# Mutations in a minibinder against a head-tail adaptor protein

The binder covers a surface of the head-tail adaptor protein made up of several strands, neighbouring loops and a short helical stretch, where exposed hydrophobic side chains lie among basic ones. Nothing here was measured: all structures and effects on binding come from computational prediction.

Target sequence: MDAGKLNDRITIKRLTRVSDNFGGYNSTLADVKTAWCDLKEKSGEIEMENGKRQHSIVVEIIMRKKTADEISVGDIFVVEGQTQKYRINDMYESDLKYYVKIKATKTD

Starting binder, 83 residues: SYRKFKRVLNKYKSKRKMRRLLKKLKKLFGNLEVGEDIDMLIDMADDVPDNKEIDINAVLGIMYYIYKYILKKYGFDLMKYMQ

Predicted complex (target, then binder):
């Protein structure tokens, strides 16, 4: 199997809580890193949330293990040149040596 | 120009030639924004067994990005160098 075509570039962001100096917190998205990956859109899944049916767009990403070392479940990414945000739901070891597989869904 | 770059890059599919090219790029541009991309390419080349060739399609996107970056920012024509 080929080592994947790392043609997609994404920016990884992380939600960071910052004190507002009034006993509360503001949440901001801070850049973590840019990453090369192979991103493929998959079929959506129907999920029940609070009694509602939702259709989620799932993307699957192949990425080098070393690149993924600083990325965590819950992080957000944006594809270069786009504005759509995705939330990382899961990370798995892939069949390809030195690569990980990442699942993410559209988020707003 | 992407197709021409791919043809030139195909000349570097031997692991030894690719590593030599990438080490030169690291020496010249390793402390720039693309330094991490160069390091990643070195790691990818190192992953290939010595008796096998580099899959140019796997590295082409990153290599072309580096080519455009150093041409735009520094006027260095990597494609001329590789020929």
């Amino acid at each position: 199997m080929d080592a994947g075509k790392l043609n997609d570039r994404i920016t990884i962001k992380r939600l960071t809580r910052v004190s507002d100096n009034f006993g509360g917190y503001n949440s901001t998205l801070a850049d973590v890193k840019t990453a090369w990956c192979d991103l493929k859109e998959k079929s959506g899944e129907i999920e029940m949330e609070n009694g509602k049916r939702q259709h989620s767009i799932v993307v699957e990403i192949i990425m080098r293990k070393k690149t993924a070392d600083e990325i965590s479940v819950g992080d957000i990414f944006v594809v270069e040149g786009q504005t759509q945000k995705y939330r990382i739901n899961d990370m798995y070891e892939s069949d390809l040596k030195y690569y990980v597989k990442i699942k993410a869904t559209k988020t707003d | 120009s992407y197709r021409k770059f791919k043809r030139v890059l195909n000349k570097y599919k031997s692991k030894r030639k690719m590593r030599r090219l990438l080490k030169k790029l690291k020496k010249l541009f390793g402390n720039l924004e693309v330094g991490e991309d160069i390091d990643m390419l070195i790691d990818m080349a190192d992953d290939v067994p010595d008796n096998k060739e580099i899959d140019i399609n796997a590295v082409l996107g990153i290599m072309y990005y580096i080519y455009k970056y150093i041409l735009k920012k520094y006027g260095f024509d990597l494609m001329k160098y590789m020929q």

The starting design meets the target mainly through helices 3 and 4. On helix 3, Asp37 hydrogen bonds to target Trp36, Met40 rests against target Trp36 and Arg64, and Met44 against target Leu6 and Arg64. Binder Asp43 and Asp47 form salt bridges with target Lys66 and Arg64, respectively. On helix 4, Asn57 lies against target Lys5, Ile62 against target Leu6 and Trp36, and Tyr65 against target Arg9 and Trp36.

All mutations are in the binder. Each mutant is made from, and compared with, the best design so far, called the incumbent.

## Glu36Gln + Ile62Pro

Predicted affinity rises sharply with Glu36Gln + Ile62Pro. On helix 3, Glu36 has no stable contact, whereas Gln36 grazes target Lys33 and Thr34. On helix 4, Pro62 takes over the packing of isoleucine against target Leu6 and Trp36, and binder Met40 now also reaches target Leu6. The compact, nonpolar proline ring may let the helices settle more closely onto this patch, although the modest contact changes do not fully explain the gain and neither mutation is isolated. This mutant becomes the incumbent.

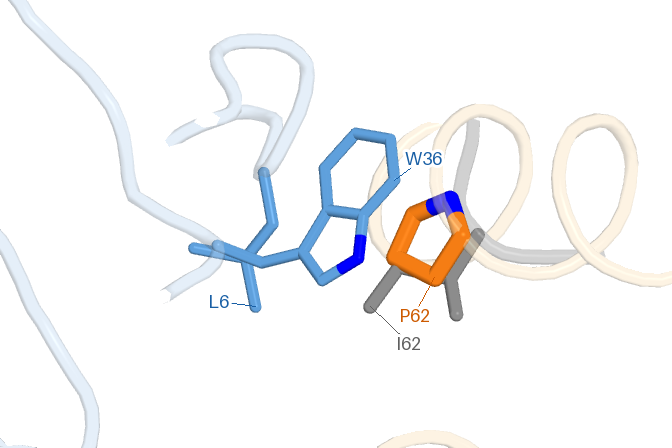
Ile62Pro beside target Leu6 and Trp36, with the old side chain gray, the new one orange and target residues blue. Only one of the repeated predictions is pictured each time, with dashes for its possible hydrogen bonds; a bond that most other predictions lack is treated as absent in the text.

## Asp47Lys + Gly61Leu

The Asp47Lys + Gly61Leu mutant is expected to be a much weaker binder, and it has no reliable bound structure. In the incumbent, Asp47 pairs with target Arg64 and lies against target Tyr98, so lysine would replace an attraction with a repulsion. Gly61, on helix 4, sits just within reach of target Leu6, Asn7 and Trp36, where leucine may not fit. Either could account for the loss, and neither is kept.

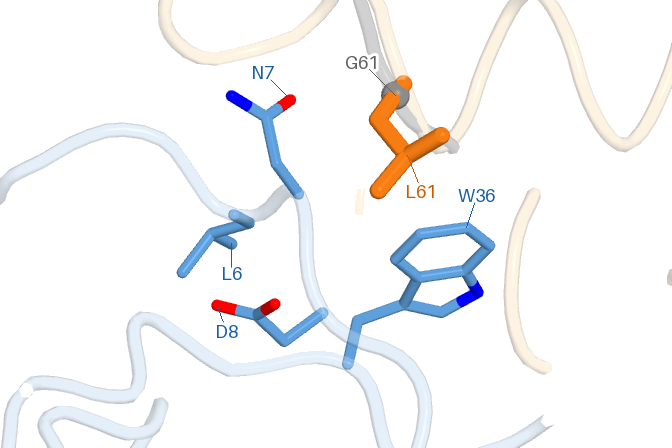
Gly61Leu overlaid on the earlier design's pose, with target Leu6, Asn7, Asp8 and Trp36.

## Asp39Gln + Gly61Ser

Asp39Gln + Gly61Ser is predicted to strengthen binding. Position 39, on helix 3, has no lasting contact in either form. Where glycine only skimmed the surface, Ser61 hydrogen bonds to target Asn7 and packs against target Trp36, while binder Asp37 loses its hydrogen bond to that tryptophan. A small hydroxyl side chain plausibly fills the gap without crowding it, though an indirect effect of Gln39 cannot be excluded. Both mutations are carried forward.

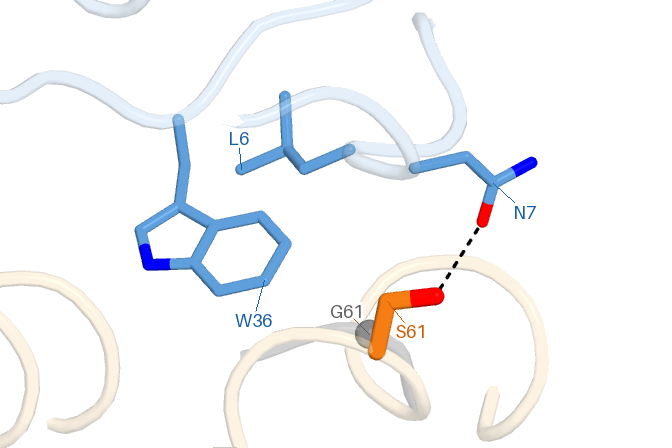
Gly61Ser with target Leu6, Asn7 and Trp36.

## Gln36Ile + Met44Ile + Asp47Glu + Pro62Ala

With Gln36Ile + Met44Ile + Asp47Glu + Pro62Ala, predicted affinity falls steeply. Binder Gln36 hydrogen bonds to target Thr34 in the incumbent, which isoleucine cannot do. Ile44 stays against target Arg64 but, being shorter than methionine, no longer reaches target Leu6. Glu47 preserves the salt bridge and Ala62 still touches target Trp36. The losses at positions 36 and 44 are plausible contributors, and the return of the binder's Asp37 hydrogen bond does not compensate. The incumbent stands.

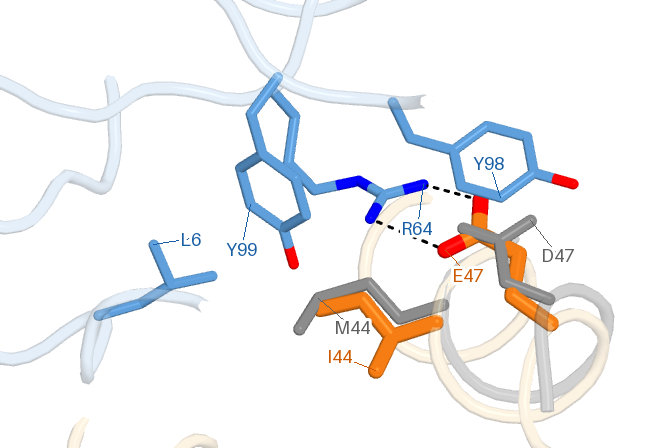
Asp47Glu and Met44Ile with target Leu6, Arg64, Tyr98 and Tyr99.

## Asp43Tyr + Met44Glu

Asp43Tyr + Met44Glu is predicted to weaken binding. Tyr43 exchanges the salt bridge with target Lys66 for a hydrogen bond, and packs against that lysine and target Arg64. Glu44 retains the methionine's contacts and adds a salt bridge to target Arg64 and a hydrogen bond to target Tyr99. Elsewhere, binder Glu33 loses a salt bridge with target Arg9, and binder Met40 leaves target Arg64. The new polar interactions may not repay these losses and the cost of placing a carboxylate beside target Leu6. The pair is discarded.

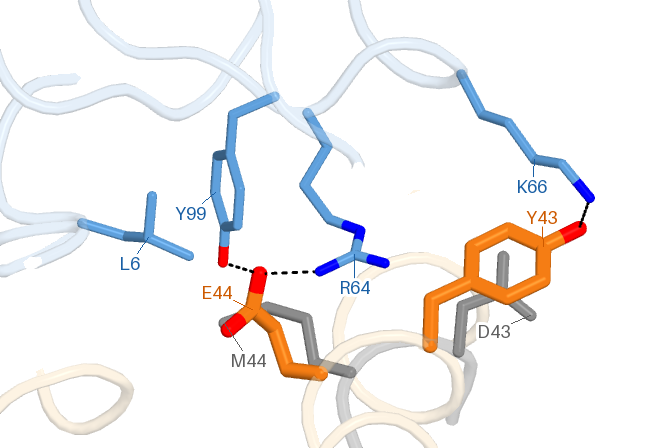
Met44Glu and Asp43Tyr with target Leu6, Arg64, Lys66 and Tyr99.

## Asp37Phe + Met40Asn

Predicted affinity drops heavily for Asp37Phe + Met40Asn, and the mutant cannot be placed on the target with confidence. Met40 spans target Leu6, Trp36 and Arg64 in the incumbent, and asparagine is probably too short to replace it. Asp37 only brushes target Trp36, but phenylalanine would add considerable bulk there and remove a negative charge from a basic neighbourhood. The incumbent is retained.

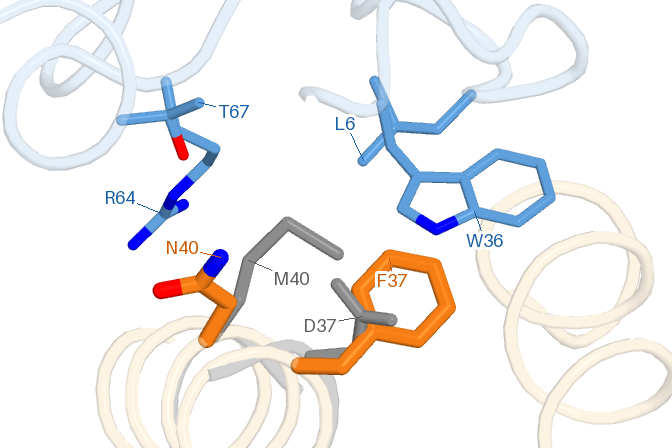
Met40Asn and Asp37Phe overlaid on the earlier design's pose, with target Leu6, Trp36, Arg64 and Thr67.

## Pro62Glu + Tyr65Ser

Pro62Glu + Tyr65Ser gives what is expected to be a far weaker binder, with an uncertain binding mode. Both original residues rest on target Trp36, and Tyr65 also packs against and hydrogen bonds to target Arg9. Putting a charge at one position and removing the ring from the other probably strips helix 4 of much of its nonpolar contact. Neither change is adopted.

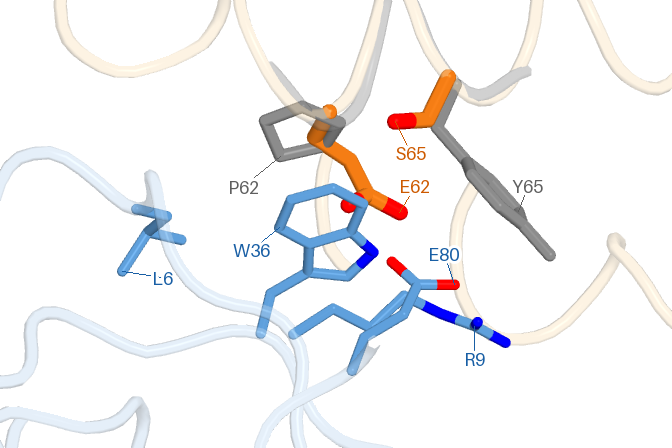
Tyr65Ser and Pro62Glu overlaid on the earlier design's pose, with target Leu6, Arg9, Trp36 and Glu80.

## Asp47Glu + Tyr65Glu

For Asp47Glu + Tyr65Glu, predicted affinity falls greatly, and no dependable complex emerges. Glu47 keeps the charge that pairs with target Arg64, so suspicion falls mainly on position 65. A glutamate there could in principle pair with target Arg9, but it offers no flat face to lay against that arginine and target Trp36. The incumbent is unchanged.

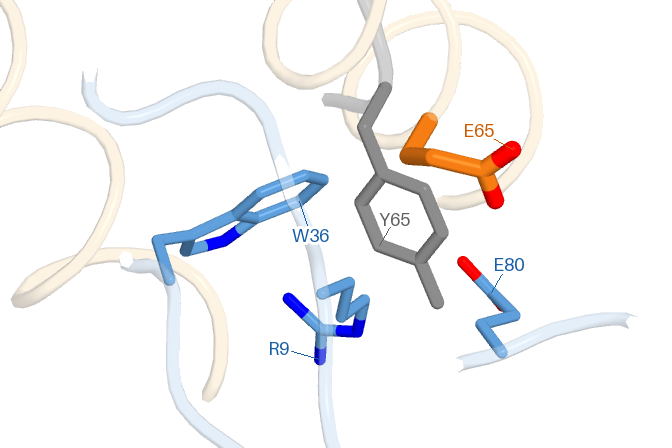
Tyr65Glu with target Arg9, Trp36 and Glu80.

## Asp37Asn + Tyr65Gln

Asp37Asn + Tyr65Gln is predicted to weaken binding severely, again leaving the pose unresolved. Asn37 neutralises a residue in only marginal contact with target Trp36. Gln65 could still hydrogen bond to target Arg9 but lacks the tyrosine ring, which suggests that hydrogen bonding capacity alone is insufficient there. The mutant is set aside.

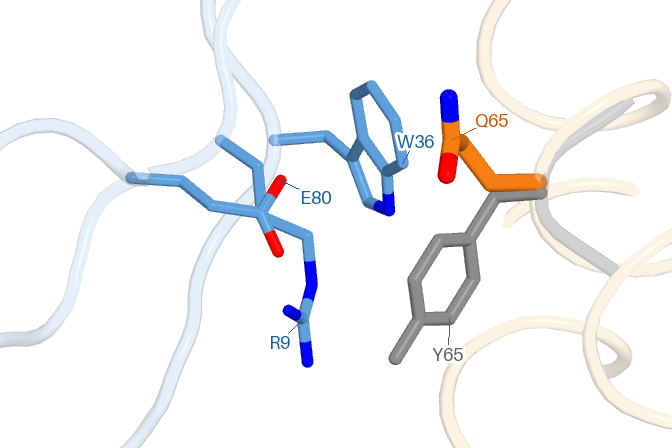
Tyr65Gln overlaid on the earlier design's pose, with target Arg9, Trp36 and Glu80.

## Asn57Glu + Tyr65Phe

Predicted affinity is essentially unchanged by Asn57Glu + Tyr65Phe. Glu57 lies against target Lys5 as asparagine did. Phe65 gives up the hydrogen bond to target Arg9 but keeps the packing against it and target Trp36. Unless Glu57 masks a loss, the ring appears to matter more than the hydroxyl, consistent with the ability of aromatic faces to associate with both arginine and tryptophan. The incumbent stays.

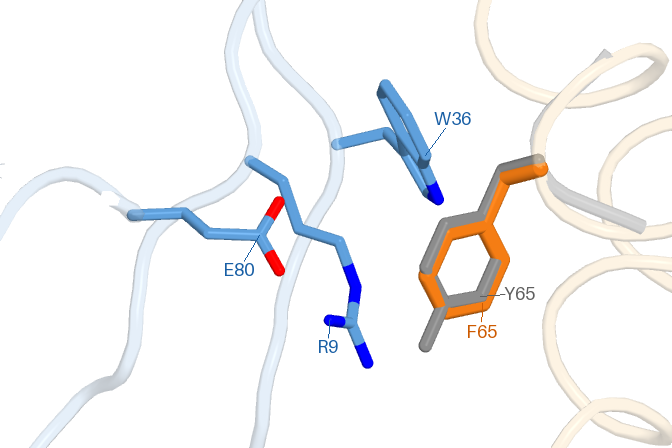
Tyr65Phe with target Arg9, Trp36 and Glu80.

## Tyr2Arg + Met40Gln + Val48Thr + Val59Ile

The Tyr2Arg + Met40Gln + Val48Thr + Val59Ile mutant is expected to be a stronger binder. Positions 2 (helix 1), 48 (a loop) and 59 (helix 4) have no persistent target contact before or after. Gln40 trades the methionine's packing for hydrogen bonds to the backbone of target Thr34 and Trp36, and rests against target Thr67. Its amide suits the exposed backbone groups of a strand.

Binder Asp37 now forms a salt bridge with target Arg9 and both hydrogen bonds to and packs against target Trp36. Meanwhile, binder Met44 loses target Leu6, and binder Ser61 loses its hydrogen bond to target Asn7. The new polar network is a plausible source of the gain, although the mutations are not tested separately. All four enter the incumbent.

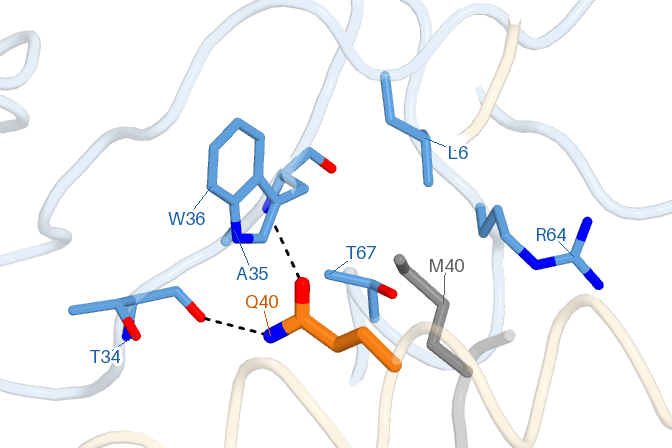
Met40Gln with target Leu6, Thr34, Ala35, Trp36, Arg64 and Thr67.

## Gln40Arg + Asp43Ser

A large fall in predicted affinity follows Gln40Arg + Asp43Ser, with no trustworthy bound arrangement. Arginine is unlikely to reproduce the backbone hydrogen bonds of Gln40, and it brings a positive charge near target Arg64. Ser43 removes an acid that lies against target Lys66. Both changes make helix 3 less complementary to a basic surface, and both are dropped.

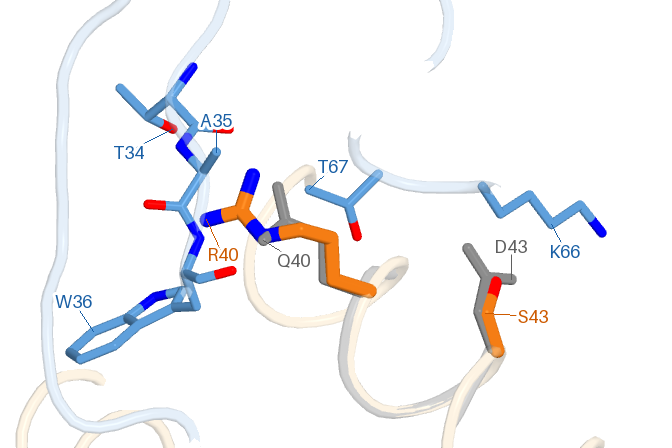
Gln40Arg and Asp43Ser overlaid on the earlier design's pose, with target Thr34, Ala35, Trp36, Lys66 and Thr67.

## Asp43Gln + Asp47Leu

Asp43Gln + Asp47Leu is expected to make a much weaker binder. Gln43 still lies against target Lys66, and Leu47 against target Tyr98, but the salt bridge and packing with target Arg64 disappear. Binder Ser61 regains its hydrogen bond to target Asn7. With the other contacts largely preserved, the loss of negative charge opposite the target's Arg64 and Lys66 is the likeliest explanation. The incumbent holds.

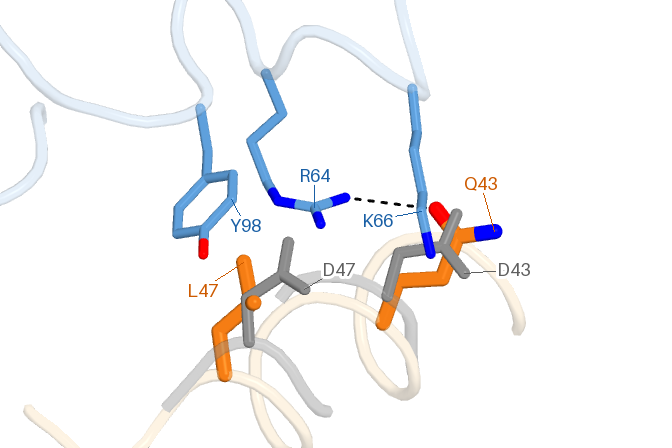
Asp47Leu and Asp43Gln with target Arg64, Lys66 and Tyr98.

## Gln40Asp + Met44Phe + Asp47Glu + Pro62Gln

Predicted affinity falls substantially with Gln40Asp + Met44Phe + Asp47Glu + Pro62Gln. The shorter Asp40 loses the backbone hydrogen bonds and only grazes target Arg64 and Thr67. Phe44 maintains contact with target Arg64, but Glu47 here keeps only target Tyr98, and Gln62 touches target Trp36 without reaching Leu6. Binder Gln36 and Ala58 also lose hydrogen bonds to the backbone of target Thr34 and Leu6, respectively. Despite small gains at binder Ala58 and Ser61, both helices seem less well seated, and no single mutation can be blamed. None is retained.

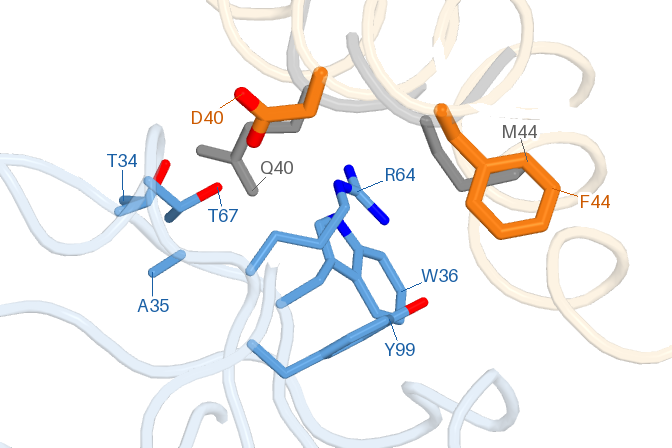
Gln40Asp and Met44Phe with target Thr34, Ala35, Trp36, Arg64, Thr67 and Tyr99.

## Ile38Leu + Asn57Asp

Ile38Leu + Asn57Asp leaves predicted affinity about level. Position 38, on helix 3, stays clear of the target. Asn57 has no stable contact in this incumbent, and Asp57 only just reaches target Lys5. Elsewhere, binder Gln36 packs against target Lys33, binder Asp47 pairs with target Lys66, and the Ser61 hydrogen bond returns. These additions bring no evident benefit, and the incumbent remains.

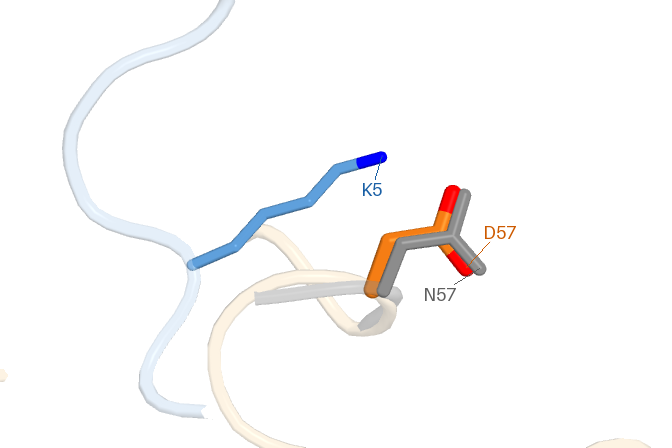
Asn57Asp with target Lys5.

## Glu33Lys + Gln36Phe + Asp37Arg + Tyr65Asn

Glu33Lys + Gln36Phe + Asp37Arg + Tyr65Asn is predicted to weaken binding drastically, and its placement is unreliable. Binder Glu33 lies near target Arg9 and binder Asp37 pairs with it, so both charge reversals should be repulsive. Phe36 cannot make the glutamine's hydrogen bonds to target Thr34, and Asn65 lacks the ring that covers target Arg9 and Trp36. Any of these could contribute, and the set is rejected.

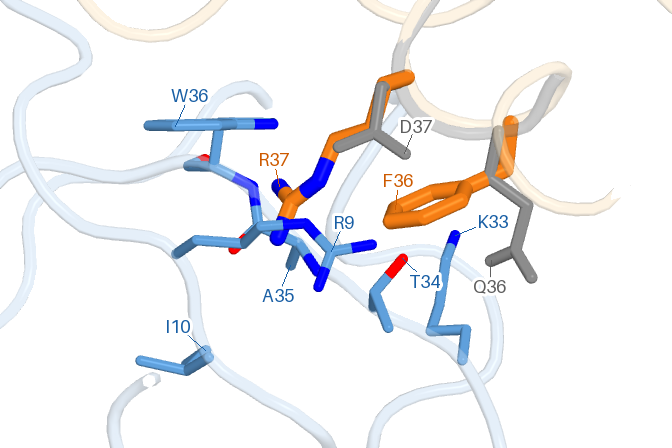
Gln36Phe and Asp37Arg overlaid on the earlier design's pose, with target Arg9, Ile10, Lys33, Thr34, Ala35 and Trp36.

## Leu41Arg + Met44Lys + Asp47Leu + Tyr65Arg

The Leu41Arg + Met44Lys + Asp47Leu + Tyr65Arg mutant is expected to be a far weaker binder, and no convincing pose is found. Arg41 puts a charge where leucine lightly touches target Leu6. Lys44 would face target Arg64 just as Leu47 removes that residue's salt bridge partner, and Arg65 would face target Arg9. Electrostatic repulsion probably compounds the loss of the tyrosine ring. The incumbent is kept.

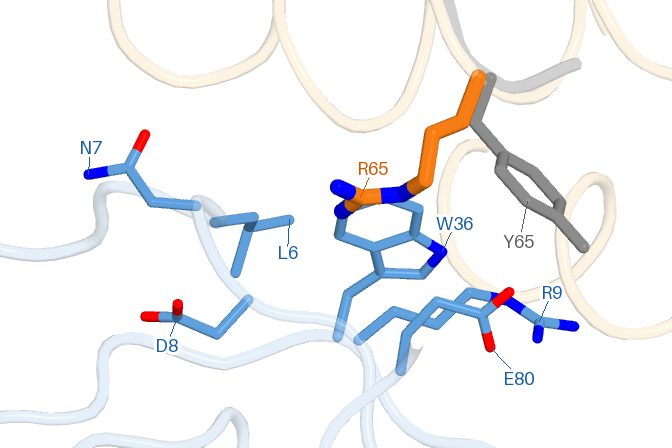
Tyr65Arg overlaid on the earlier design's pose, with target Leu6, Asn7, Asp8, Arg9, Trp36 and Glu80.

## Met44Gln + Pro62Asp

Predicted affinity declines sharply for Met44Gln + Pro62Asp, whose complex is poorly defined. Gln44 replaces a nonpolar side chain that lies along target Arg64. Asp62 would press a carboxylate against target Leu6 and Trp36, in place of the proline ring. Although the target site is basic overall, this hydrophobic patch seems a poor place for an acid. Neither mutation goes forward.

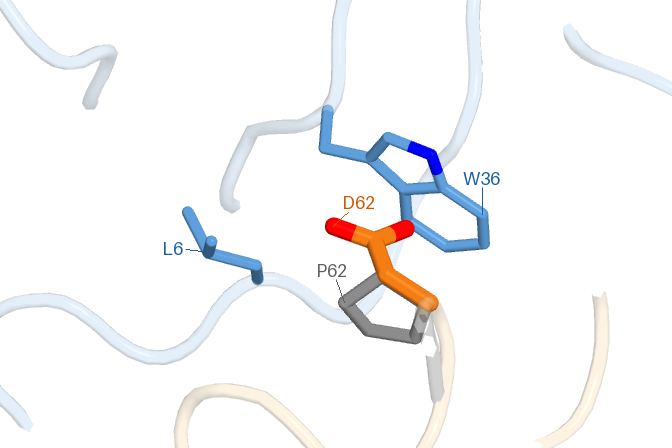
Pro62Asp overlaid on the earlier design's pose, with target Leu6 and Trp36.

## Lys4Glu + Asn57Asp

Lys4Glu + Asn57Asp has little effect on predicted affinity. Position 4, on helix 1, contacts the target in neither form, and Asp57 again comes into slight contact with target Lys5. The salt bridge from binder Asp47 to target Lys66 and the Ser61 hydrogen bond reappear. Negative charge added at or beyond the rim of the interface seems to matter little, and the incumbent is not replaced.

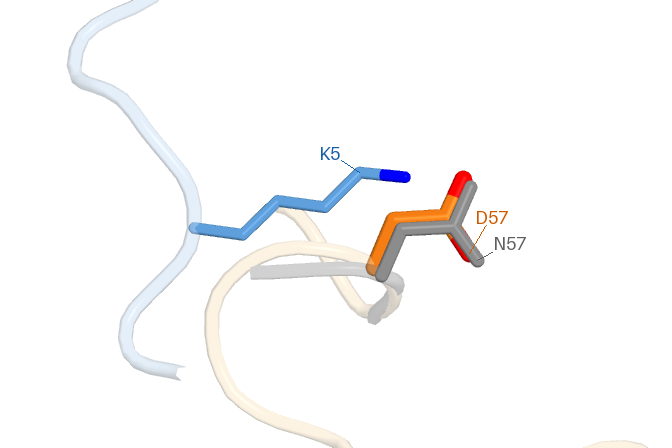
Asn57Asp beside target Lys5.

## The resulting design

The best design overall carries Tyr2Arg + Glu36Gln + Asp39Gln + Met40Gln + Val48Thr + Val59Ile + Gly61Ser + Ile62Pro. It is expected to be a much stronger binder than the starting design, and its interface is modelled with confidence.

Final binder: SRRKFKRVLNKYKSKRKMRRLLKKLKKLFGNLEVGQDIQQLIDMADDTPDNKEIDINAILSPMYYIYKYILKKYGFDLMKYMQ

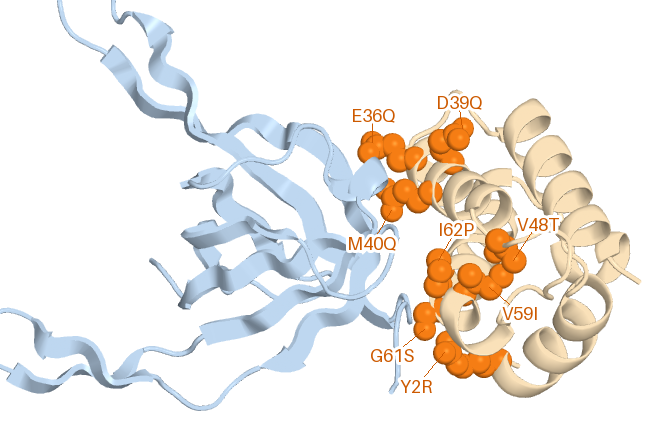
The final complex, with the target pale blue, the binder pale orange and side chains that differ from the start as orange spheres.

## What the predictions favor on this target

Around the target's Leu6, Trp36 and Arg9, the predictions favor close packing from helix 4. This means a small residue such as serine at binder position 61, a compact nonpolar one such as proline at 62, and an aromatic ring at 65, either tyrosine or phenylalanine. Binder Ala58 adds a backbone hydrogen bond to target Leu6.

On helix 3, they favor glutamines at positions 36 and 40, which hydrogen bond to the target strand bearing Thr34 and Trp36. Aspartates at 37, 43 and 47 face target Arg9, Lys66 and Arg64, respectively, and methionine at 44 lies along target Arg64.

The changes to avoid are positive charge opposite these basic residues, removal of the helix 3 aspartates, bulk at 61, polar or charged residues at 44 and 62, a shortened side chain at 40, and loss of the ring at 65. Since every mutant combines several mutations, these preferences are inferences, best supported where a pattern recurs, as it does at position 65.